# A two-helix minibinder against a Pseudomonadota transcriptional regulator

A proline stands at the start of a short helix in our target, a transcriptional regulator from Pseudomonadota. Beside it lie an isoleucine and leucines, with arginines and an aspartate around the edges. An 80-residue minibinder meets this surface with two helices. Every structure and outcome here is computed, and none comes from experimental measurement.

Target sequence, possibly one domain of the protein: MDLKTYLSEHSITQAAFAERLHVTQGAVSAWVGGRVPPIRVLQIEQATGGAVMRHELRPDLYPVESPAVAVA

Starting binder: SKISAELLDEMSEDLYEAFYENGYKVILLEMFEKMAEASSLEEIIEIFEEIMKENKDLSKKIKDLFEYYIKELKEAIANQ

A model of the two together, with the target as the first chain:
């Protein structure tokens, strides 16, 4: 799921999520509305317990592979 | 701090662009994995120094970028 949906479904404020990652609320606001910095991708995936996946945050860096391709 | 977080965010985008354009994707992904687990700015510097030591043929652009950000990280550490 995307980061905005995750925060909404879990009733987590942007400020609370920012404290979890030791960043500003403004940084989290920018992530929700735009592009996640490469260093944050794995940190967000981990902080959400894998609910927000790396390929959803930065598909240019972590492309999703189809199940048929992945089997090959 | 928020200054250090903004530095790391900007730095990671610059490194992504430089490594990706030059075909170093495997090194790039390994570097970001290590950086995501680092608990200090000193550990980030160590990661960069190790990458440069192990990969002597990195392009000048990447070496200059590492040297630039190592300097910025050391300044951030001194101001803690």
């Amino acid at each position: 799921m995307d980061l905005k949906t995750y925060l909404s479904e879990h009733s987590i404020t942007q400020a609370a999520f920012a404290e979890r990652l030791h960043v500003t609320q403004g940084a989290v606001s920018a992530w929700v509305g735009g592009r996640v910095p490469p260093i944050r991708v794995l940190q967000i995936e981990q902080a959400t317990g894998g609910a927000v996946m790396r390929h959803e945050l930065r598909p240019d860096l972590y492309p999703v592979e189809s199940p048929a391709v992945a089997v090959a | 701090s928020k200054i250090s977080a903004e530095l790391l965010d900007e730095m990671s985008e610059d490194l992504y662009e430089a490594f990706y354009e030059n075909g170093y994707k495997v090194i790039l992904l390994e570097m970001f994995e290590k950086m995501a687990e680092a608990s200090s700015l000193e550990e980030i510097i160590e990661i960069f120094e190790e990458i440069m030591k192990e990969n002597k043929d990195l392009s000048k652009k990447i070496k200059d970028l590492f040297e630039y950000y190592i300097k910025e990280l050391k300044e951030a550490i001194a101001n803690q």

The proline is target Pro38. All edits are to the binder, and each round is compared with the parent sequence, meaning the best design so far. Edits carry forward only when they improve on it.

## Target Pro38 and the Leu61 loop

Round 1. Binder Tyr20 grazes target Asp60, and binder Leu29 rests against target Leu61 and Tyr62. What does Tyr20Met/Leu29Phe do?

Prediction: Predicted affinity falls. Met20 finds no lasting partner, Phe29 keeps only Leu61, and binder Glu33 loses target Leu42. The larger ring may fit this spot less well, though either edit could be responsible.

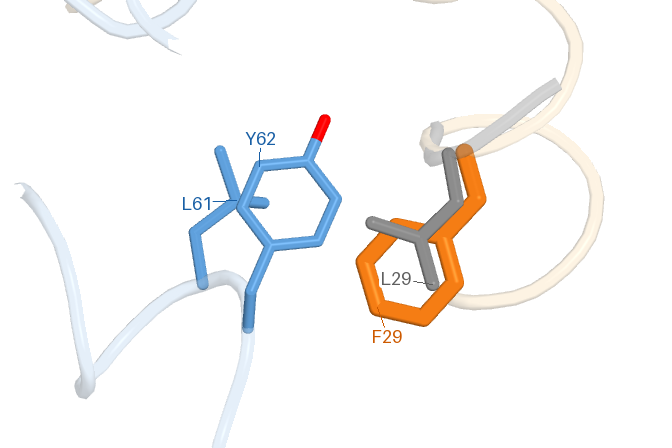
Leu29Phe beside target Leu61 and Tyr62, with the old side chain gray, the new one orange and target residues blue. These views use one predicted model apiece and draw its polar contacts as dashes; the discussion ignores those that don't recur across predictions.

Round 2. Binder Glu13 forms salt bridges with target Arg35 and Arg58 and touches Pro38. Binder Tyr16 lies against target Pro38 and Leu61 and hydrogen-bonds to Asp60. How does Glu13Trp/Tyr16Trp fare?

Prediction: The pair lowers predicted affinity. Trp13 spreads over target Arg35 through Pro38 and Arg58, and Trp16 retains Pro38 and Leu61. The salt bridges and hydrogen bond disappear, however, and binder Phe32 loses Leu61. Bulky rings may add surface while unsettling their neighbours.

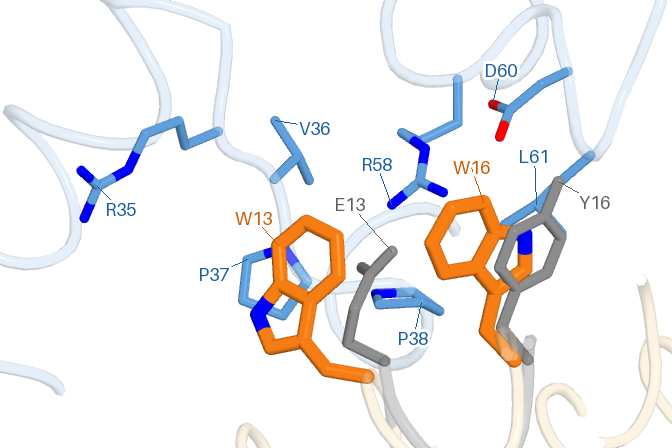
Glu13Trp/Tyr16Trp with target Arg35, Pro38, Arg58, Asp60 and Leu61.

Round 3. Binder Ser12 nestles against target Pro38 and Ile39, hydrogen-bonding to the Ile39 backbone, while binder Glu37 has no regular partner. What follows from Ser12Val/Glu37Tyr?

Prediction: Predicted affinity falls sharply, and the complex cannot be modelled reliably. Valine is branched and has no hydroxyl, so it plausibly suits this close approach to the backbone poorly. The tyrosine's share is unknown.

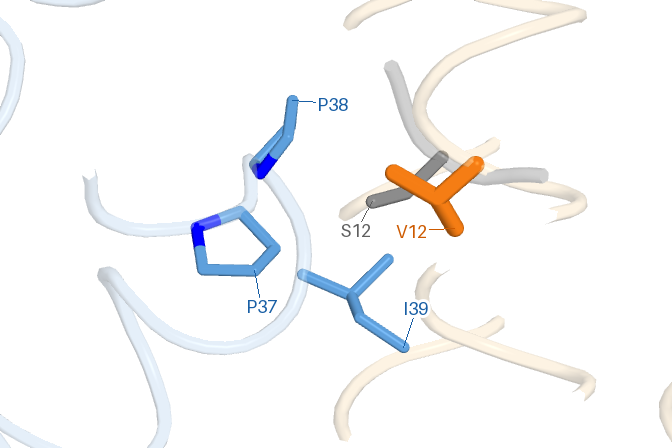
Ser12Val near target Pro37, Pro38 and Ile39.

Round 4. Binder Leu8 touches target Ile39, and binder Tyr16 spans target Pro38, Asp60 and Leu61. Where does Leu8Val/Tyr16Gln lead?

Prediction: It leads to lower predicted affinity. Val8 still reaches Ile39, and Gln16 keeps tyrosine's partners while adding a hydrogen bond to target Arg58. That bond may not repay the nonpolar surface given up at both positions.

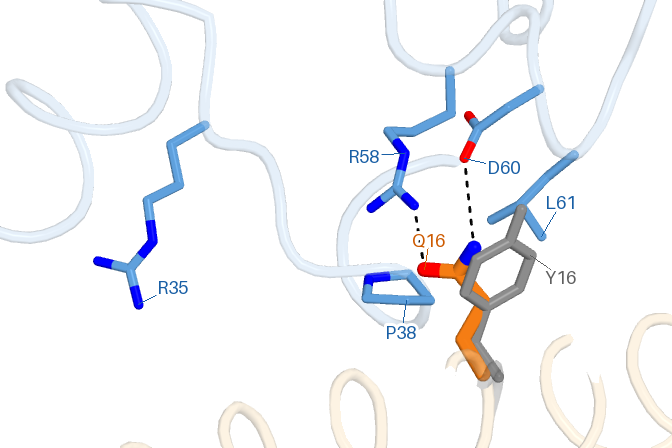
Tyr16Gln among target Pro38, Arg58, Asp60 and Leu61.

Round 5. Binder Phe32 sits against target Pro38 and Leu61, with binder Tyr20 at the fringe by target Asp60. What should we expect of Tyr20Gly/Phe32Tyr?

Prediction: Predicted affinity falls. Tyr32 adds target Ile39 and binder Lys25 reaches Leu61, but binder Tyr16 loses Pro38 and Gly20 holds nothing. A hydroxyl may be awkward in this nonpolar patch, and glycine can loosen a helix.

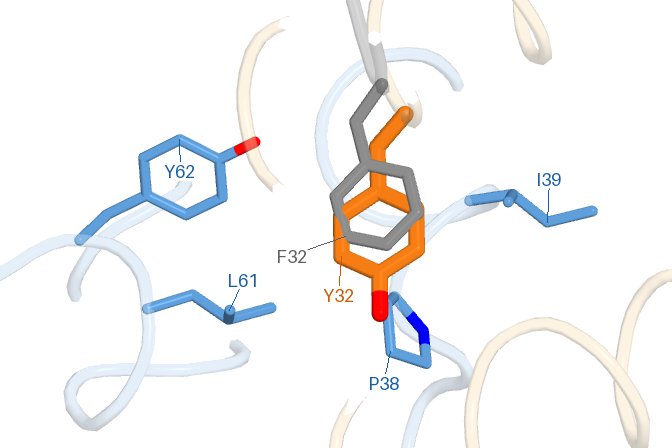
Phe32Tyr with target Pro38, Ile39, Leu61 and Tyr62.

## The target's arginines and nearby loops

Round 6. Binder Asp9 touches target Pro37 and Arg40, forming a salt bridge with the arginine. Binder Leu29 meets target Leu61 and Tyr62. Does Asp9Glu/Leu29His shift the balance?

Prediction: Predicted affinity holds about level. Glu9 preserves aspartate's contacts, while His29 leans on Tyr62 and hydrogen-bonds to the Leu61 backbone. That bond may compensate for leucine's lost packing.

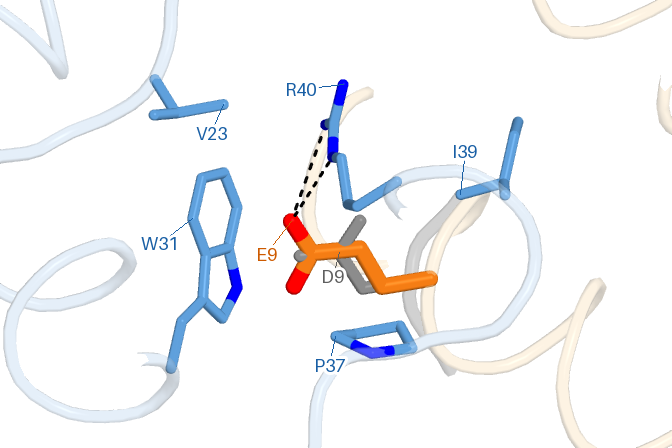
Asp9Glu near target Trp31, Pro37, Ile39 and Arg40.

Round 7. Binder Glu13 pairs with target Arg35 and Arg58 beside Pro38, and binder Glu37 is unengaged. What comes of Glu13Asp/Glu37Asn?

Prediction: There is little change in predicted affinity. The shorter Asp13 only brushes target Pro37, Pro38 and Arg58, and Asn37 skims target Gln46. The salt bridges therefore seem dispensable, perhaps because water competes for such charges.

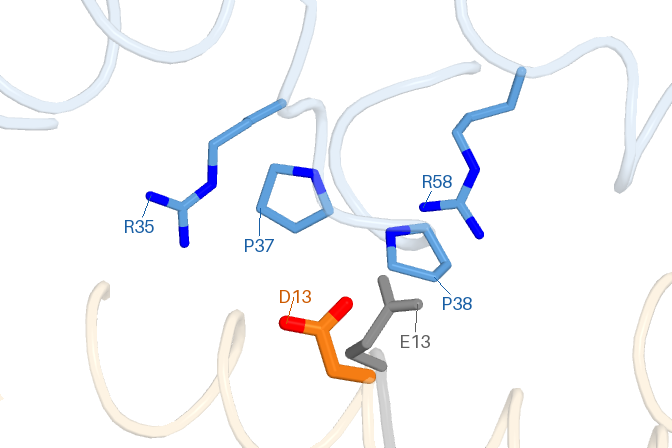
Glu13Asp with target Arg35, Pro37, Pro38 and Arg58.

Round 8. Binder Asp9 meets target Pro37 and Arg40, and binder Ser12 bonds to the backbone of target Ile39. How does the site respond to Asp9Tyr/Ser12Trp?

Prediction: Predicted affinity drops steeply, with no trustworthy placement of the binder. Tryptophan probably cannot fit where serine sits, and tyrosine cannot supply the charge that pairs with Arg40.

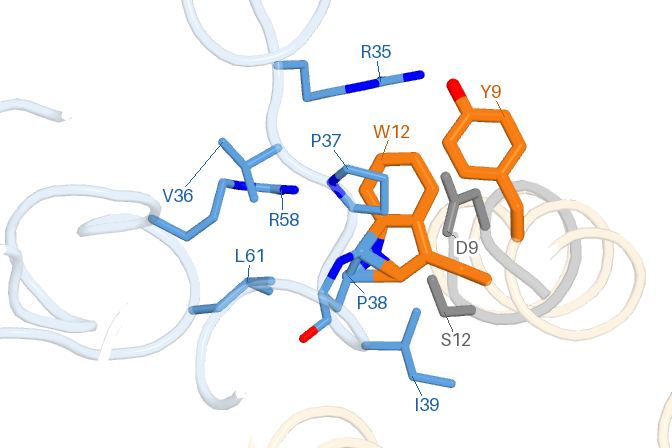
Asp9Tyr/Ser12Trp near target Arg35, Pro37, Pro38 and Ile39.

Round 9. Binder Lys2 lies against target Thr24, and binder Tyr16 against target Pro38, Asp60 and Leu61. What is the effect of Lys2Tyr/Tyr16Asn?

Prediction: Down goes predicted affinity. Tyr2 maintains the Thr24 contact, but Asn16 touches only Pro38. Asparagine appears too short to reach the Leu61 loop.

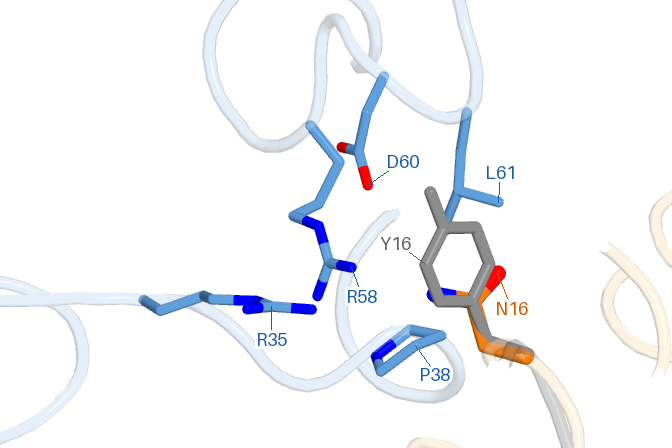
Tyr16Asn with target Pro38, Arg58, Asp60 and Leu61.

Round 10. Starting from those same contacts, with binder Lys2 on target Thr24 and binder Tyr16 between target Pro38 and the loop, what about Lys2Ser/Tyr16Asn?

Prediction: Predicted affinity falls here too. Ser2 hardly reaches Thr24, and Asn16 again keeps only Pro38. Very different residues at position 2 accompany a similar decline, which points toward the shared asparagine without isolating it.

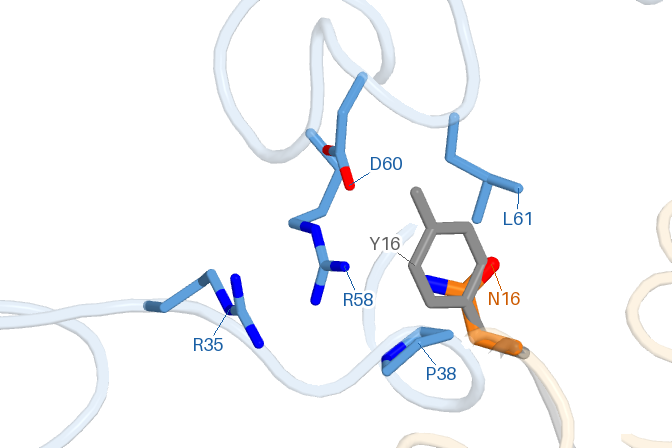
Tyr16Asn in this variant, near target Arg35, Pro38, Asp60 and Leu61.

## The nonpolar patch and the binder's unengaged positions

Round 11. Binder Ser12 and Phe32 both touch target Pro38, the serine also meeting Ile39 and the phenylalanine Leu61. What happens with Ser12Asp/Phe32Ser?

Prediction: The fall in predicted affinity is large, and no dependable complex emerges. Aspartate would bring a charge into close quarters, while serine would leave the ring's space empty. Either could be damaging.

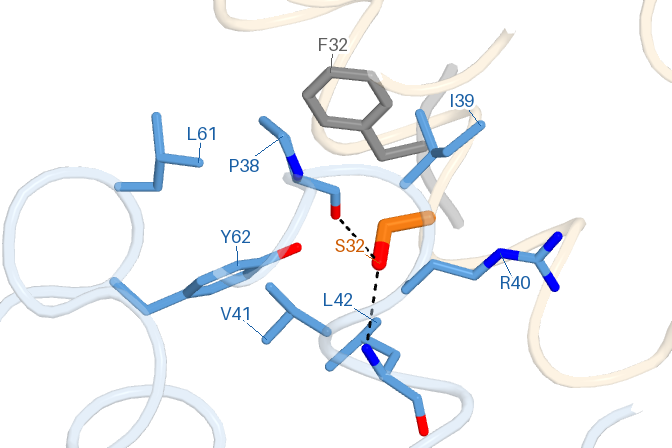
Phe32Ser with target Pro38, Ile39, Leu42 and Leu61.

Round 12. Binder Leu29 and Phe32 share target Leu61, also touching target Tyr62 and Pro38 respectively. What does Leu29Ala/Phe32His bring?

Prediction: Predicted affinity falls a long way, and the binder's position becomes uncertain. Shrinking one side chain and making the other polar probably removes too much of the nonpolar cover over Leu61.

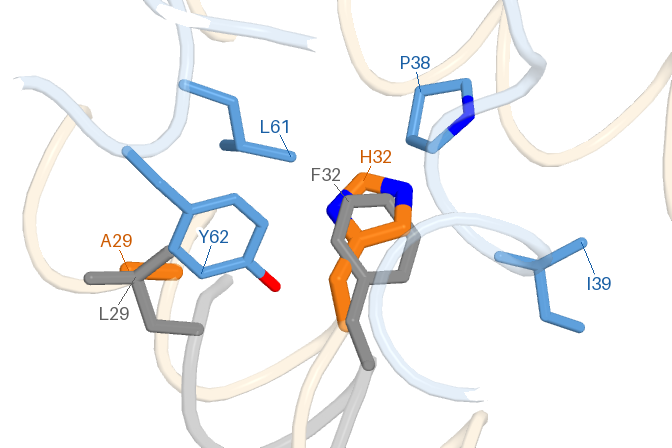
Leu29Ala/Phe32His beside target Pro38, Ile39, Leu61 and Tyr62.

Round 13. Neither binder Ser4 nor Ala18 keeps in contact with the target. Does Ser4Thr/Ala18Ile matter?

Prediction: Predicted affinity is essentially unchanged. Both new residues remain clear of the target, which likely explains the tolerance. Binder Leu8 slips off target Ile39 without evident cost.

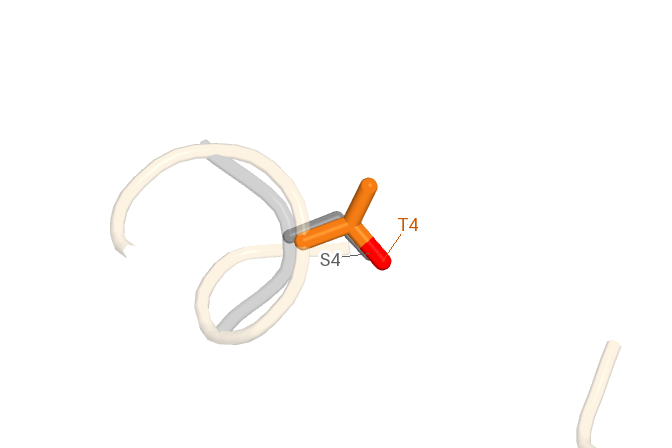
Ser4Thr, with no target residue near enough to be drawn.

Round 14. Binder Tyr16 touches target Pro38 and Leu61 and hydrogen-bonds to Asp60, while binder Phe19 has no consistent target partner. How does Tyr16Phe/Phe19Met compare?

Prediction: Predicted affinity rises greatly, and this design becomes the parent sequence. Phe16 lies against Asp60 and Leu61, and Met19 stays off the target. Binder Tyr20 now rests on Leu61 and hydrogen-bonds to its backbone. Dropping the hydroxyl while keeping the ring may let the helix settle against the loop, although Met19 could contribute indirectly.

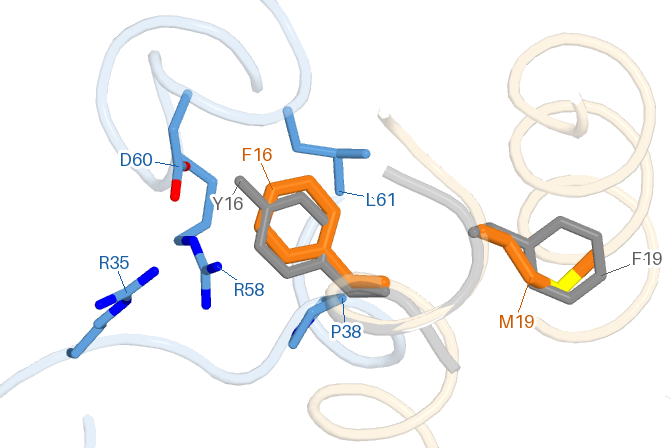
Tyr16Phe/Phe19Met with target Pro38, Arg58, Asp60 and Leu61.

Round 15. In the new parent sequence, binder Phe16 meets target Asp60 and Leu61, and binder Ser12 still bonds to the target Ile39 backbone. What do we get from Ser12Ala/Phe16Leu?

Prediction: Predicted affinity falls heavily. Ala12 touches target Pro38 and Ile39 but cannot make serine's bond, and Leu16 trades Asp60 for Pro38. Binder Leu8 loses Ile39, binder Glu13 loses target Arg35 and Pro38, and the backbone of binder Ala36 gains a bond to target Gln43. Losing hydroxyl and ring together seems to shift the binder.

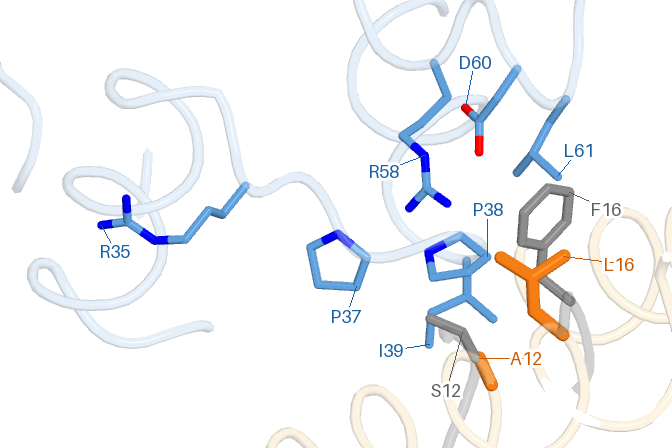
Ser12Ala/Phe16Leu among target Pro38, Ile39, Asp60 and Leu61.

Round 16. Binder Asp9 touches target Pro37 and pairs with Arg40, while binder Phe16 covers target Asp60 and Leu61. Which way does Asp9Ala/Phe16Met go?

Prediction: Predicted affinity declines. Ala9 retains Pro37 but gives up the salt bridge, and Met16 reaches target Pro38, Asp60 and Leu61. The cost may lie in the missing charge, in replacing a rigid ring with a flexible chain, or in both.

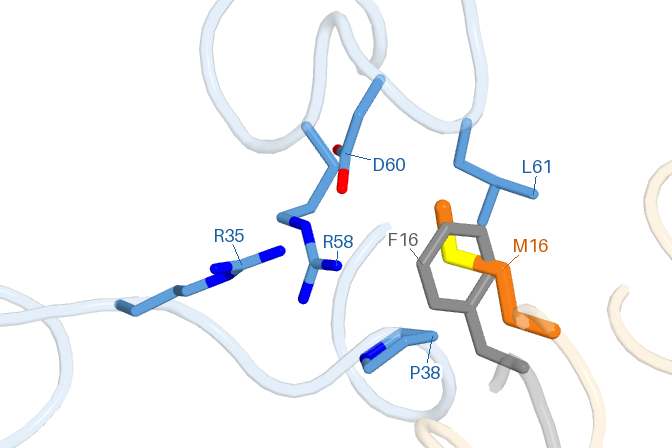
Phe16Met with target Pro38, Arg58, Asp60 and Leu61.

## The target helix from Pro38 to Gln46

Round 17. Binder Phe32 lies against target Pro38 and Leu61, and binder Ala36 against target Leu42. What results from Phe32Met/Ala36Leu?

Prediction: A large fall in predicted affinity. Met32 keeps Pro38 but leaves Leu61 for target Ile39 and Leu42, and Leu36 touches target Ile39, Leu42 and Gln43. Binder Tyr20 and Leu29 also lose Leu61, while binder Phe16 exchanges target Asp60 for Tyr62. The binder appears to gain on the helix at the expense of the loop.

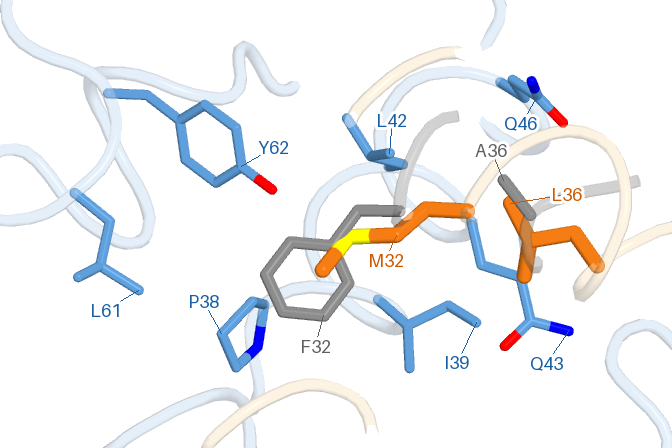
Phe32Met/Ala36Leu with target Pro38, Ile39, Leu42, Gln43 and Leu61.

Round 18. Binder Ser12 sits by target Pro38 and Ile39, and binder Leu29 by target Leu61 and Tyr62. What does Ser12Arg/Leu29Arg do here?

Prediction: Predicted affinity plunges, leaving no credible bound arrangement. Arginine is probably too long for serine's niche, and both edits bring positive charge toward a surface already bordered by arginines.

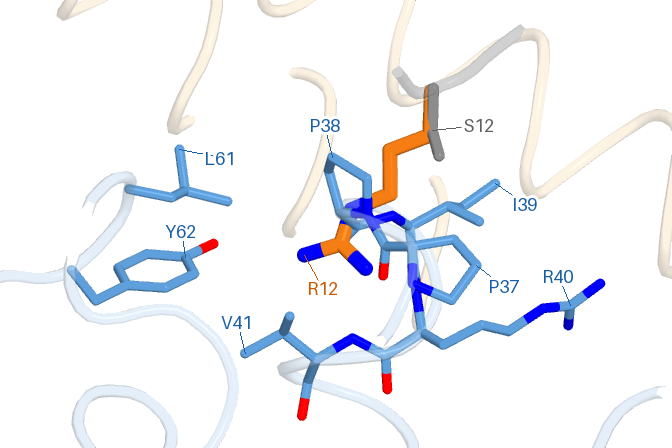
Ser12Arg, with the variant laid onto the earlier design's pose, near target Pro38, Ile39 and Arg40.

Round 19. In the parent sequence, binder Ala5 only grazes target Arg40, and binder Ala36 touches target Leu42. How does Ala5Asn/Ala36Phe fare?

Prediction: Predicted affinity rises, and both edits are kept. Asn5 hydrogen-bonds to Arg40 and the backbone of target His22, while Phe36 extends across target Leu42, Gln43 and Gln46. Binder Tyr20 adds a bond to the target Asp60 backbone, and binder Glu33 loses Leu42. With Phe32 still in place, the interface seems to widen without surrendering the loop, though the credit cannot be divided between the edits.

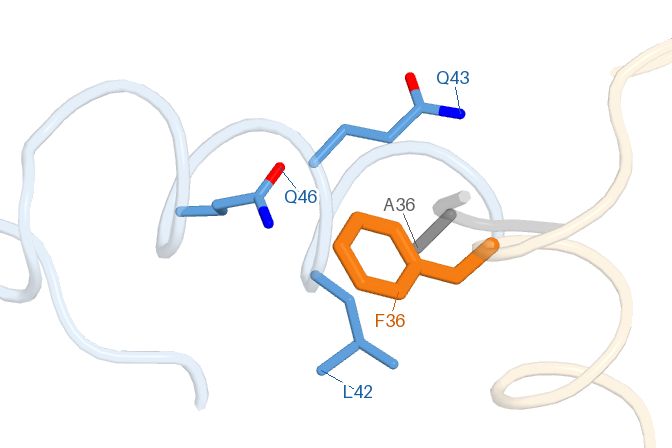
Ala36Phe against target Leu42, Gln43 and Gln46.

## What the target wants

The best design carries Ala5Asn/Tyr16Phe/Phe19Met/Ala36Phe. Its predicted affinity is far above that of the start, and its interface is modelled with confidence.

Final binder: SKISNELLDEMSEDLFEAMYENGYKVILLEMFEKMFEASSLEEIIEIFEEIMKENKDLSKKIKDLFEYYIKELKEAIANQ

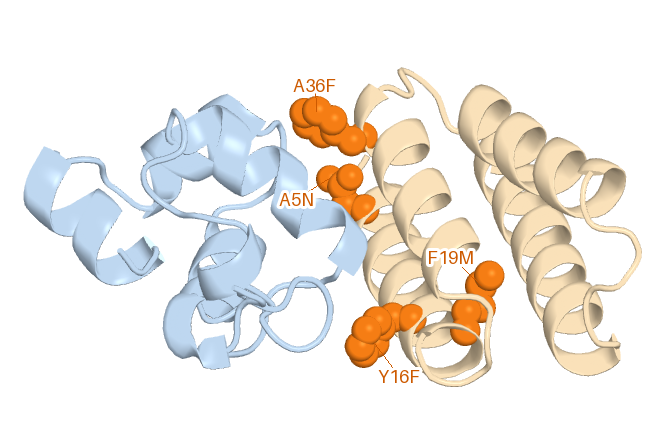
The whole final complex, with the target pale blue, the binder pale orange and side chains that differ from the start as orange spheres.

The predictions favor nonpolar cover over target Pro38 and Leu61, supplied by phenylalanines at binder positions 16 and 32. Binder Leu29 completes this patch, although histidine appears tolerated, and binder Tyr20 bonds to the loop's backbone. At binder position 12 they favor serine, small enough to approach target Ile39 and able to hydrogen-bond to its backbone, with binder Leu8 and Met35 flanking that isoleucine.

Toward the edges, the predictions favor an acid at binder position 9 facing target Arg40, while position 13 accepts either acid. Asparagine at 5 and phenylalanine at 36 are favored as a pair, extending the binder toward target His22 and Gln46.

Because all edits come in pairs, these preferences are inferences. The predictions argue against bulk, charge or loss of the hydroxyl at binder position 12, against polar or flexible substitutes for the phenylalanines at 16 and 32, and against new contacts that pull the binder away from target Leu61.